A binder for this site on ThiS, a thiamine biosynthesis protein from Gammaproteobacteria, faced two kinds of chemistry at once. The strand leading into the target's C-terminal tail presented backbone groups available for hydrogen bonding, while the neighbouring surface mixed small and hydrophobic residues with an arginine. Covering both meant burying nonpolar surface without stranding polar groups.

Target sequence: MRVLVNGKPISLASRNISLLNLISEKSIAIEGCAIAINGHILPRNIWGETILTDGDQISLFQAIAGG

Starting minibinder, 94 residues: SMLLRVNIEVKGQPAWLEVPAEEEEGGDGKPDGIPPEIALGFRQLVKHYDHIRKDLTKKERKTWKRVKRLAKKGRVAKSARLFLAILMALANAQ

The predicted pose of the binder on its target:
């Protein structure tokens, strides 16, 4: 299965990966983060229930450390 | 200091808009010198998300109008900060 994260293809090993599993696998800090799938912002409380579909376009919007 | 990082498109390619998370300028309404291609990409991103209006509270809709207005005026950094604040509000909704 492949999804797009911020325009970049990411290959996933299984078909039943949740959005929260993806976040954990990629070590994405969830504080200060908003996530959209196919242009729709998902409330945090459903990330664990949201199963990714092949070709999903995932956008991450986050605060990061900078100089 | 913290940066906000927003994925946009420039000429059909992924690109990043990075802006200070905290306002550090005098805020007198002048454009903030962001390259025109980046500013355009951000305005297109805001347009792409305009459909979220129907999910916003009355207060948030007023802020969303400011997001669009500031992006048009070239005040991209302030617009991006408010854009992310709206998205965070949606992410924290039940």
């Amino acid at each position: 299965m492949r999804v797009l994260v911020n325009g970049k293809p990411i290959s996933l090993a299984s078909r039943n990966i949740s959005l929260l599993n993806l976040i954990s696998e990629k070590s994405i800090a969830i504080e200060g983060c908003a996530i959209a799938i196919n242009g729709h912002i998902l409330p945090r409380n459903i990330w664990g229930e949201t199963i990714l579909t092949d070709g999903d376009q995932i956008s991450l919007f986050q605060a990061i450390a900078g100089g | 200091s913290m940066l906000l990082r927003v994925n946009i498109e420039v000429k059909g390619q992924p690109a990043w808009l990075e802006v200070p998370a905290e306002e550090e300028e005098g805020g007198d309404g002048k454009p903030d010198g962001i390259p025109p291609e980046i500013a355009l990409g951000f305005r297109q991103l805001v347009k792409h998300y305009d459909h979220i209006r129907k999910d916003l509270t009355k207060k948030e809709r007023k802020t969303w109008k400011r997001v669009k207005r500031l992006a048009k005026k070239g005040r991209v950094a302030k617009s991006a900060r408010l854009f992310l604040a709206i998205l965070m509000a949606l992410a924290n909704a039940q």

All structures and binding effects described here were computed, and confirming them would take experiments. In the starting model, binder strand 1 paired with the target backbone at Q62 and I64, while helix 3 lay across target F61, I41 and G32 to A34. Each step applied one or two changes to the parent sequence, meaning the best binder up to that point.

## Step 1: L45→M + F83→Y

Bearing L45→M + F83→Y, the binder was predicted to bind far less strongly. In the parent sequence, F83 of helix 3 rested against target F61, which L45 of helix 1 only grazed. The variant could not be placed reliably on the target, so its contacts were unknown. A hydroxyl forced into a nonpolar contact may have been costly, but the two changes were not separated.

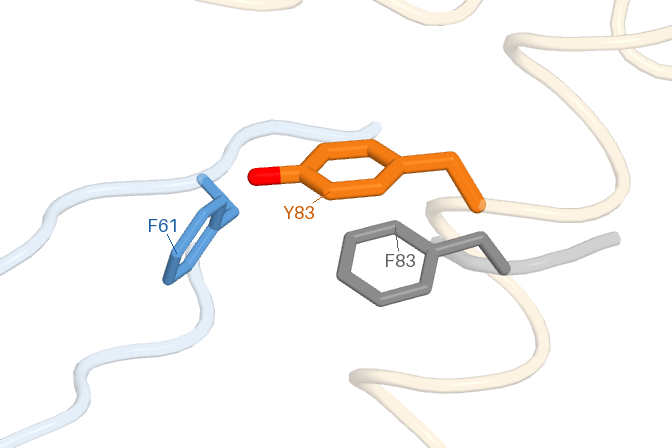
Binder change F83→Y beside target F61, with the old side chain gray, the new one orange and the target blue. Here and below, any dashes link polar atoms that lie close in one sampled model; the description keeps to bonds found in a majority of the models.

## Step 2: R5→K + L90→E

Once R5→K + L90→E was made, the modelled grip was looser than that of the parent sequence. In strand 1, K5 kept the backbone hydrogen bond to target Q62 and the contact with I64. In helix 3, E90 still met target I41, which binder Y49 now also touched. A carboxylate against isoleucine was a plausible cause, although the lysine could have contributed.

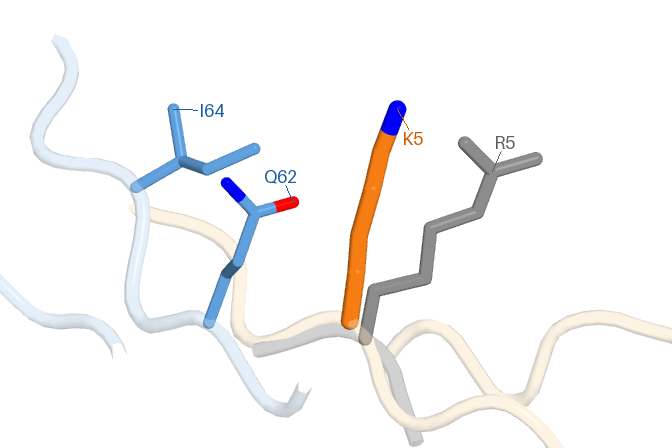
Binder change R5→K with target Q62 and I64.

## Step 3: W16→Y

Predicted binding under W16→Y was improved, and this variant became the parent sequence. W16 in strand 2 had leaned on target N6, whereas the tyrosine made no steady target contact. Binder N7, however, gained a hydrogen bond to the backbone of target L60. The smaller ring may have let the neighbouring strand settle closer.

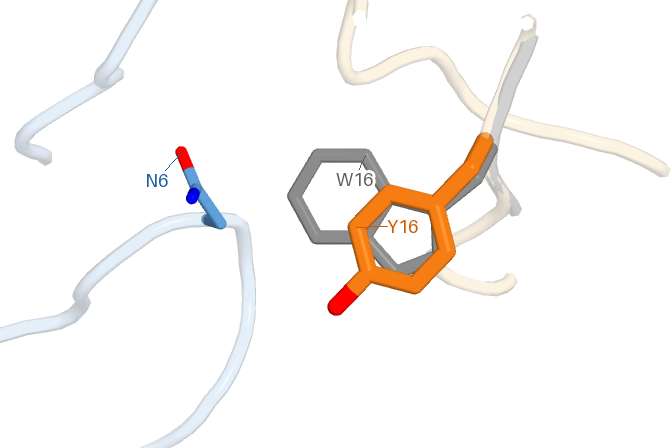
Binder change W16→Y with target N6.

## Step 4: H51→A

When H51→A was made, computed binding went down. H51 in helix 1 had formed a hydrogen bond with the backbone of target G39, in a loop. Alanine has no side-chain group for such a bond and kept no steady contact, which probably explained the loss.

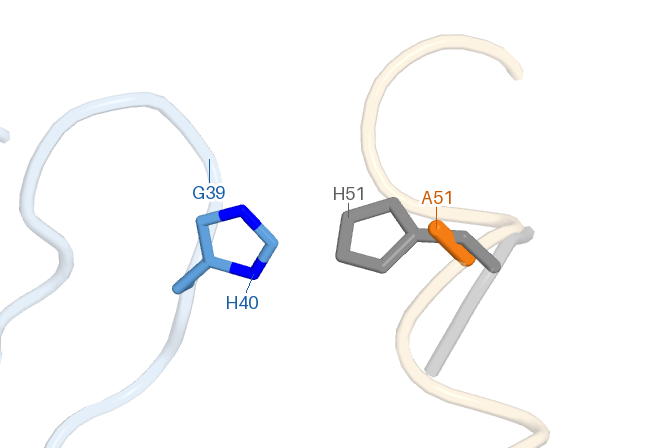
Binder change H51→A with target G39 and H40.

## Step 5: L4→R

With L4→R, the binder was expected to bind less strongly. The arginine in strand 1 still lay against target A63, as leucine had, but binder M2 lost its contact with that alanine. A long, charged side chain appeared to disturb the packing around this small nonpolar residue.

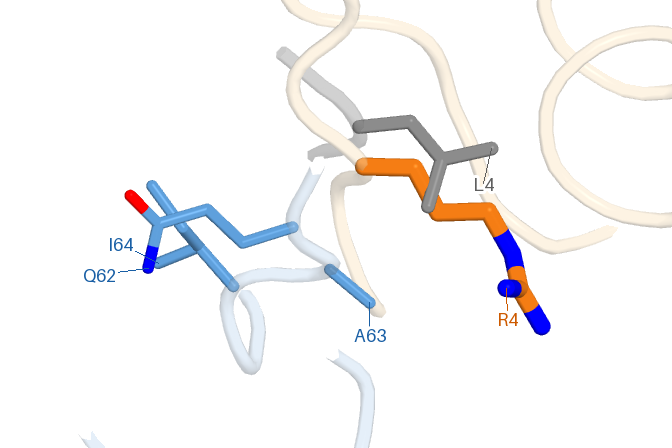
Binder change L4→R with target Q62, A63 and I64.

## Step 6: A91→E

After A91→E, the binder was predicted to hold the target more loosely. A91 in helix 3 had fitted against target A34 and R44, with a backbone hydrogen bond to R44. Glutamate kept that bond, reached target I41 and W47, bonded to the I35 backbone and formed a salt bridge with R44.

Its neighbours shifted as well. Binder L84 and L87 gained contact with target A34, but M88 lost target C33 and A34, and binder N92 lost its hydrogen bond to R44. These losses, with the cost of partly burying a charge, may have outweighed the new interactions.

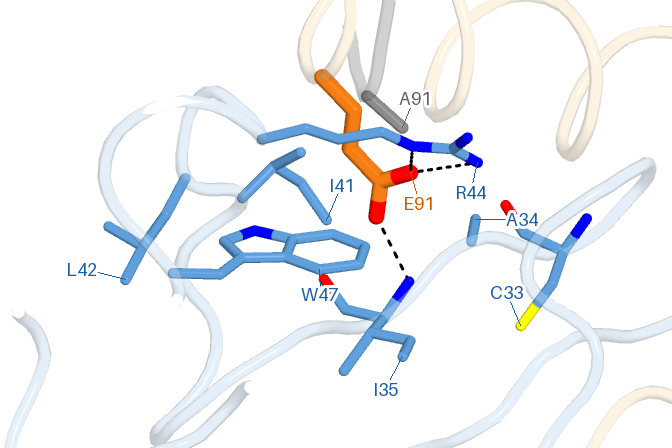
Binder change A91→E among target residues including A34, I35, I41, R44 and W47.

## Step 7: L84→F

Under L84→F, modelled binding was greatly improved, and the change was carried forward. From helix 3, leucine had reached only target F61, while phenylalanine covered F61, Q62 and A63. The broad ring probably filled space beside the paired strands and gave the target phenylalanine another aromatic partner.

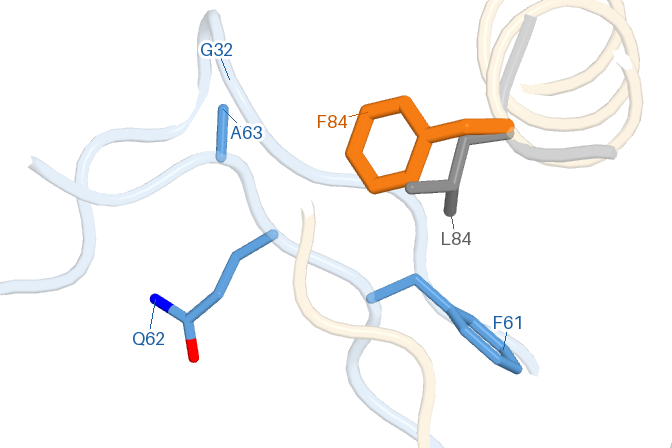
Binder change L84→F with target G32, F61, Q62 and A63.

## Step 8: I38→E

When I38→E was introduced, predicted binding stayed about level, and the parent sequence was retained. Neither side chain at this helix 1 position touched the target steadily, which may explain why a charge was tolerated. Binder Y49 lost a contact with target I41 at no evident cost.

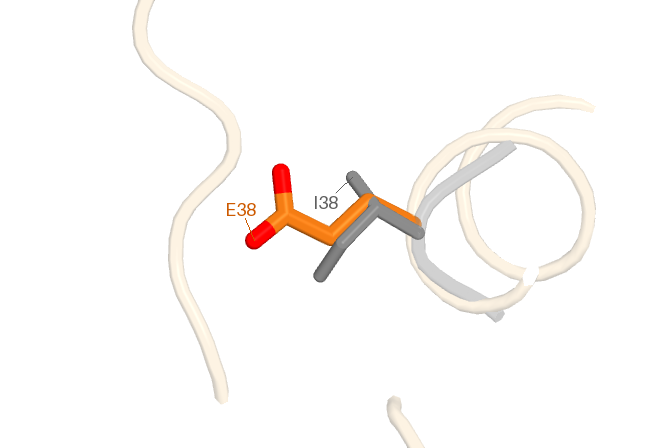
Binder change I38→E, with no target residue near enough to be drawn.

## Step 9: F84→Q

Carrying F84→Q, the binder was computed to bind less strongly. Glutamine still touched target F61 and bonded to its backbone, but no longer covered Q62 or A63, and binder L3 lost its packing against target I64. A hydrogen bond seemed a poor exchange for the ring's nonpolar surface.

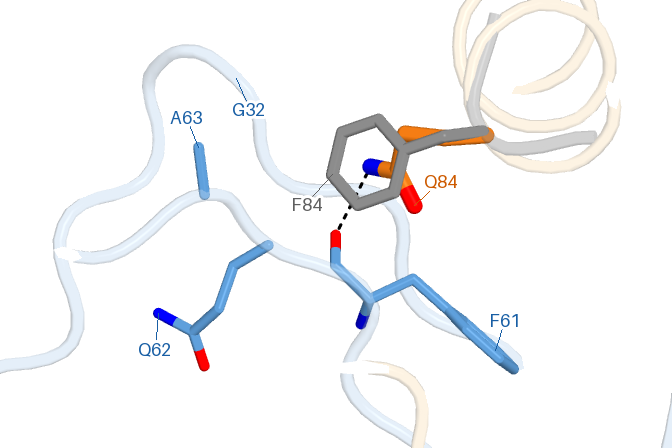
Binder change F84→Q with target G32, F61, Q62 and A63.

## Step 10: M2→Q

Once M2→Q was made, the predicted grip was about as tight as before, and the change was not kept. M2 in strand 1 had lain against target A63 and I64, whereas glutamine only brushed those residues and G66. Close packing by this side chain thus appeared dispensable.

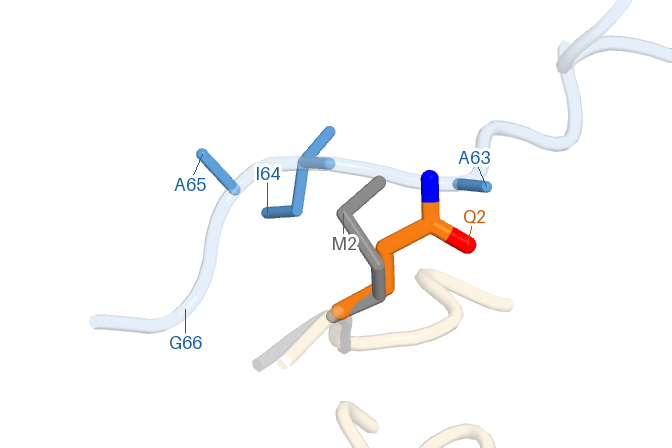
Binder change M2→Q with target A63, I64, A65 and G66.

## Step 11: L4→I + N7→P

Computed binding under L4→I + N7→P was improved, and both strand 1 changes entered the parent sequence. I4 only skimmed target Q62 and A63, where leucine had sat against A63. P7 kept the contact with target N6 and also packed against L60 and F61, while binder Y16 gained a hydrogen bond to N6. Proline offers a compact nonpolar ring and a restrained backbone, either of which could have helped, but neither change was tested alone.

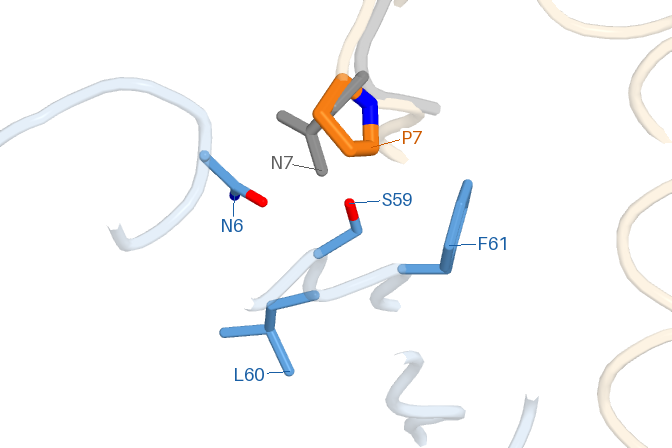
Binder change N7→P with target N6, S59, L60 and F61.

## Step 12: M2→I

With M2→I in place, expected binding stayed put, and methionine was retained. Isoleucine maintained the contacts with target A63 and I64 but gave up A65. As with glutamine, reduced contact at this end of strand 1 mattered little.

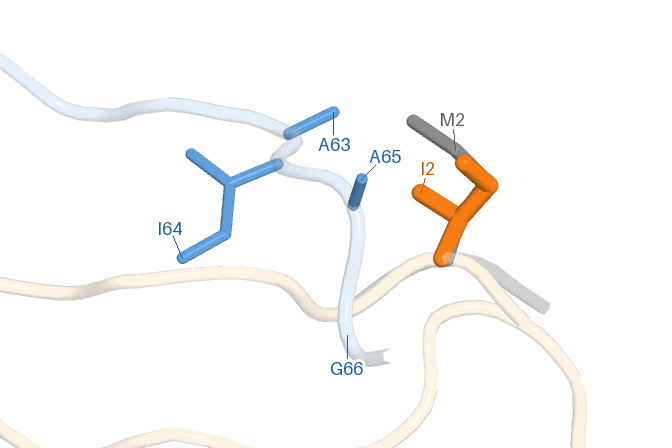
Binder change M2→I with target A63, I64, A65 and G66.

## Step 13: V6→I

Bearing V6→I, the binder had essentially unchanged predicted strength, so valine remained. Both side chains met target F61 from strand 1. The extra carbon was accommodated but reached no new partner.

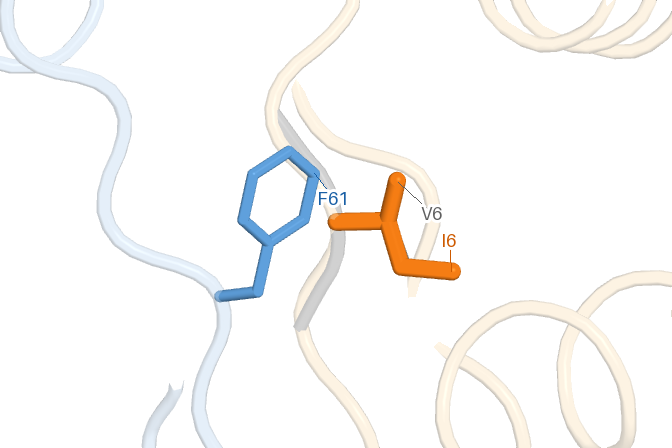
Binder change V6→I with target F61.

## Step 14: Q94→M

After Q94→M, the modelled hold roughly matched that of the parent sequence, which was kept. The binder's last residue, in a loop, made only glancing contact with target N45 in either form. Added hydrophobicity presumably found little to bury there.

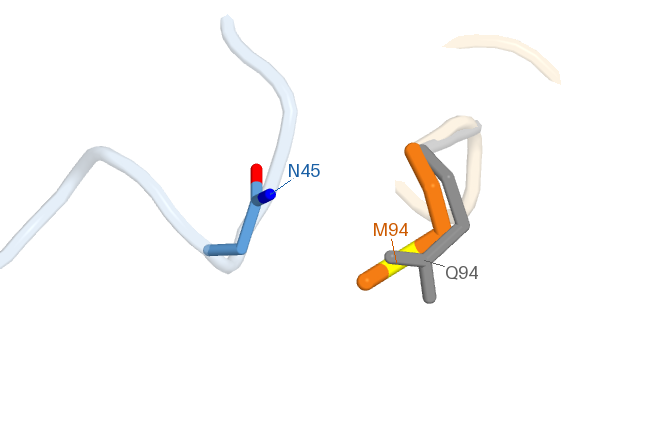
Binder change Q94→M with target N45.

## Step 15: M2→I + M88→I

Predicted binding under M2→I + M88→I was preserved, and neither change was adopted. I2 again lost target A65, while I88 in helix 3 kept target G32 and C33 and added A34. Since M2→I had been neutral alone, M88→I was probably close to neutral too.

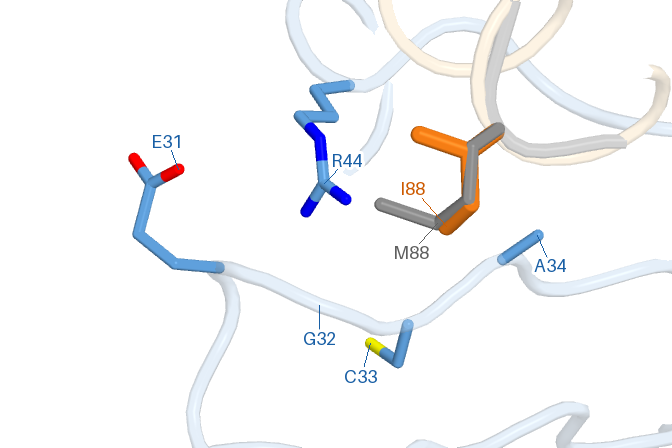
Binder change M88→I with target E31, G32, C33, A34 and R44.

## Step 16: Y16→I

When Y16→I was made, computed binding held about steady, and tyrosine stayed. Y16 had both touched and hydrogen-bonded to target N6, which isoleucine scarcely reached. The bond apparently contributed little, suggesting that the gain in step 3 owed more to removing tryptophan than to adding tyrosine.

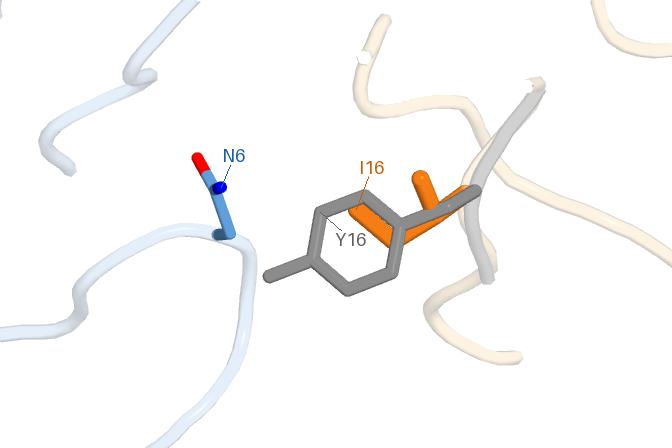
Binder change Y16→I with target N6.

## Step 17: M88→W

With M88→W, the binder was predicted to bind less strongly. Tryptophan kept the contacts with target G32 and C33 and extended to R44, but binder A91 lost its packing against that arginine. Given that isoleucine had been tolerated, the bulky indole may have crowded this end of helix 3.

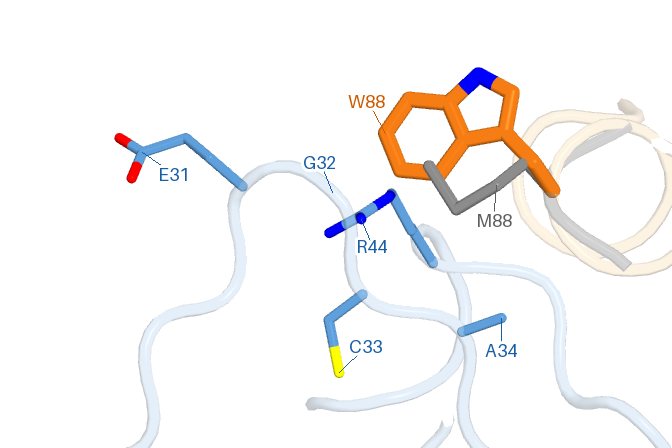
Binder change M88→W with target E31, G32, C33, A34 and R44.

## The resulting design

The best design was the parent sequence established in step 11. It carried L4→I + N7→P + W16→Y + L84→F and was predicted to bind far more strongly than the starting binder.

Final sequence: SMLIRVPIEVKGQPAYLEVPAEEEEGGDGKPDGIPPEIALGFRQLVKHYDHIRKDLTKKERKTWKRVKRLAKKGRVAKSARLFFAILMALANAQ

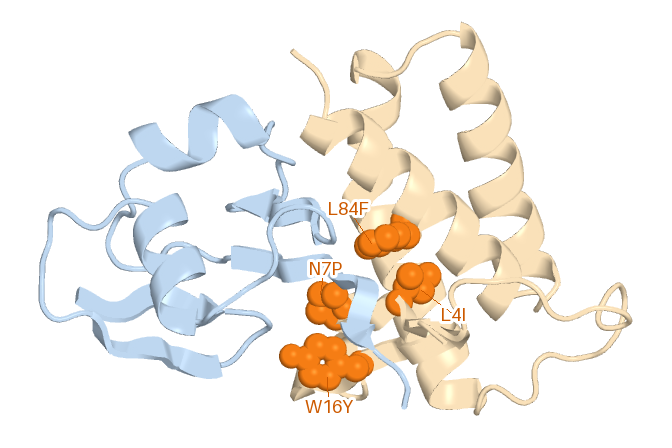
The final complex, with the target pale blue, the binder pale orange and the side chains that differ from the start shown as orange spheres.

## What the predictions favored

The predictions favored a paired strand beside a hydrophobic cluster. Binder S1, L3 and R5 formed backbone hydrogen bonds with target G66, I64 and Q62, while binder V6, P7, Y49, F83, F84 and L87 surrounded target F61. The clearest preference was for phenylalanine at binder position 84, over both leucine and glutamine. The models also favored a hydrogen-bonding histidine at 51, a small residue at 91, side chains smaller than tryptophan at 16 and 88, and I4 together with P7. Binder positions 2, 38 and 94 tolerated the changes tried, and position 6 accepted valine or isoleucine.

The predictions argued against arginine at binder position 4 and glutamate at 91, and against the pairs R5→K + L90→E and especially L45→M + F83→Y, whose individual effects remained unresolved. Overall, they favored nonpolar side chains sized to the available space, and disfavored charge or bulk that displaced a neighbour's contacts.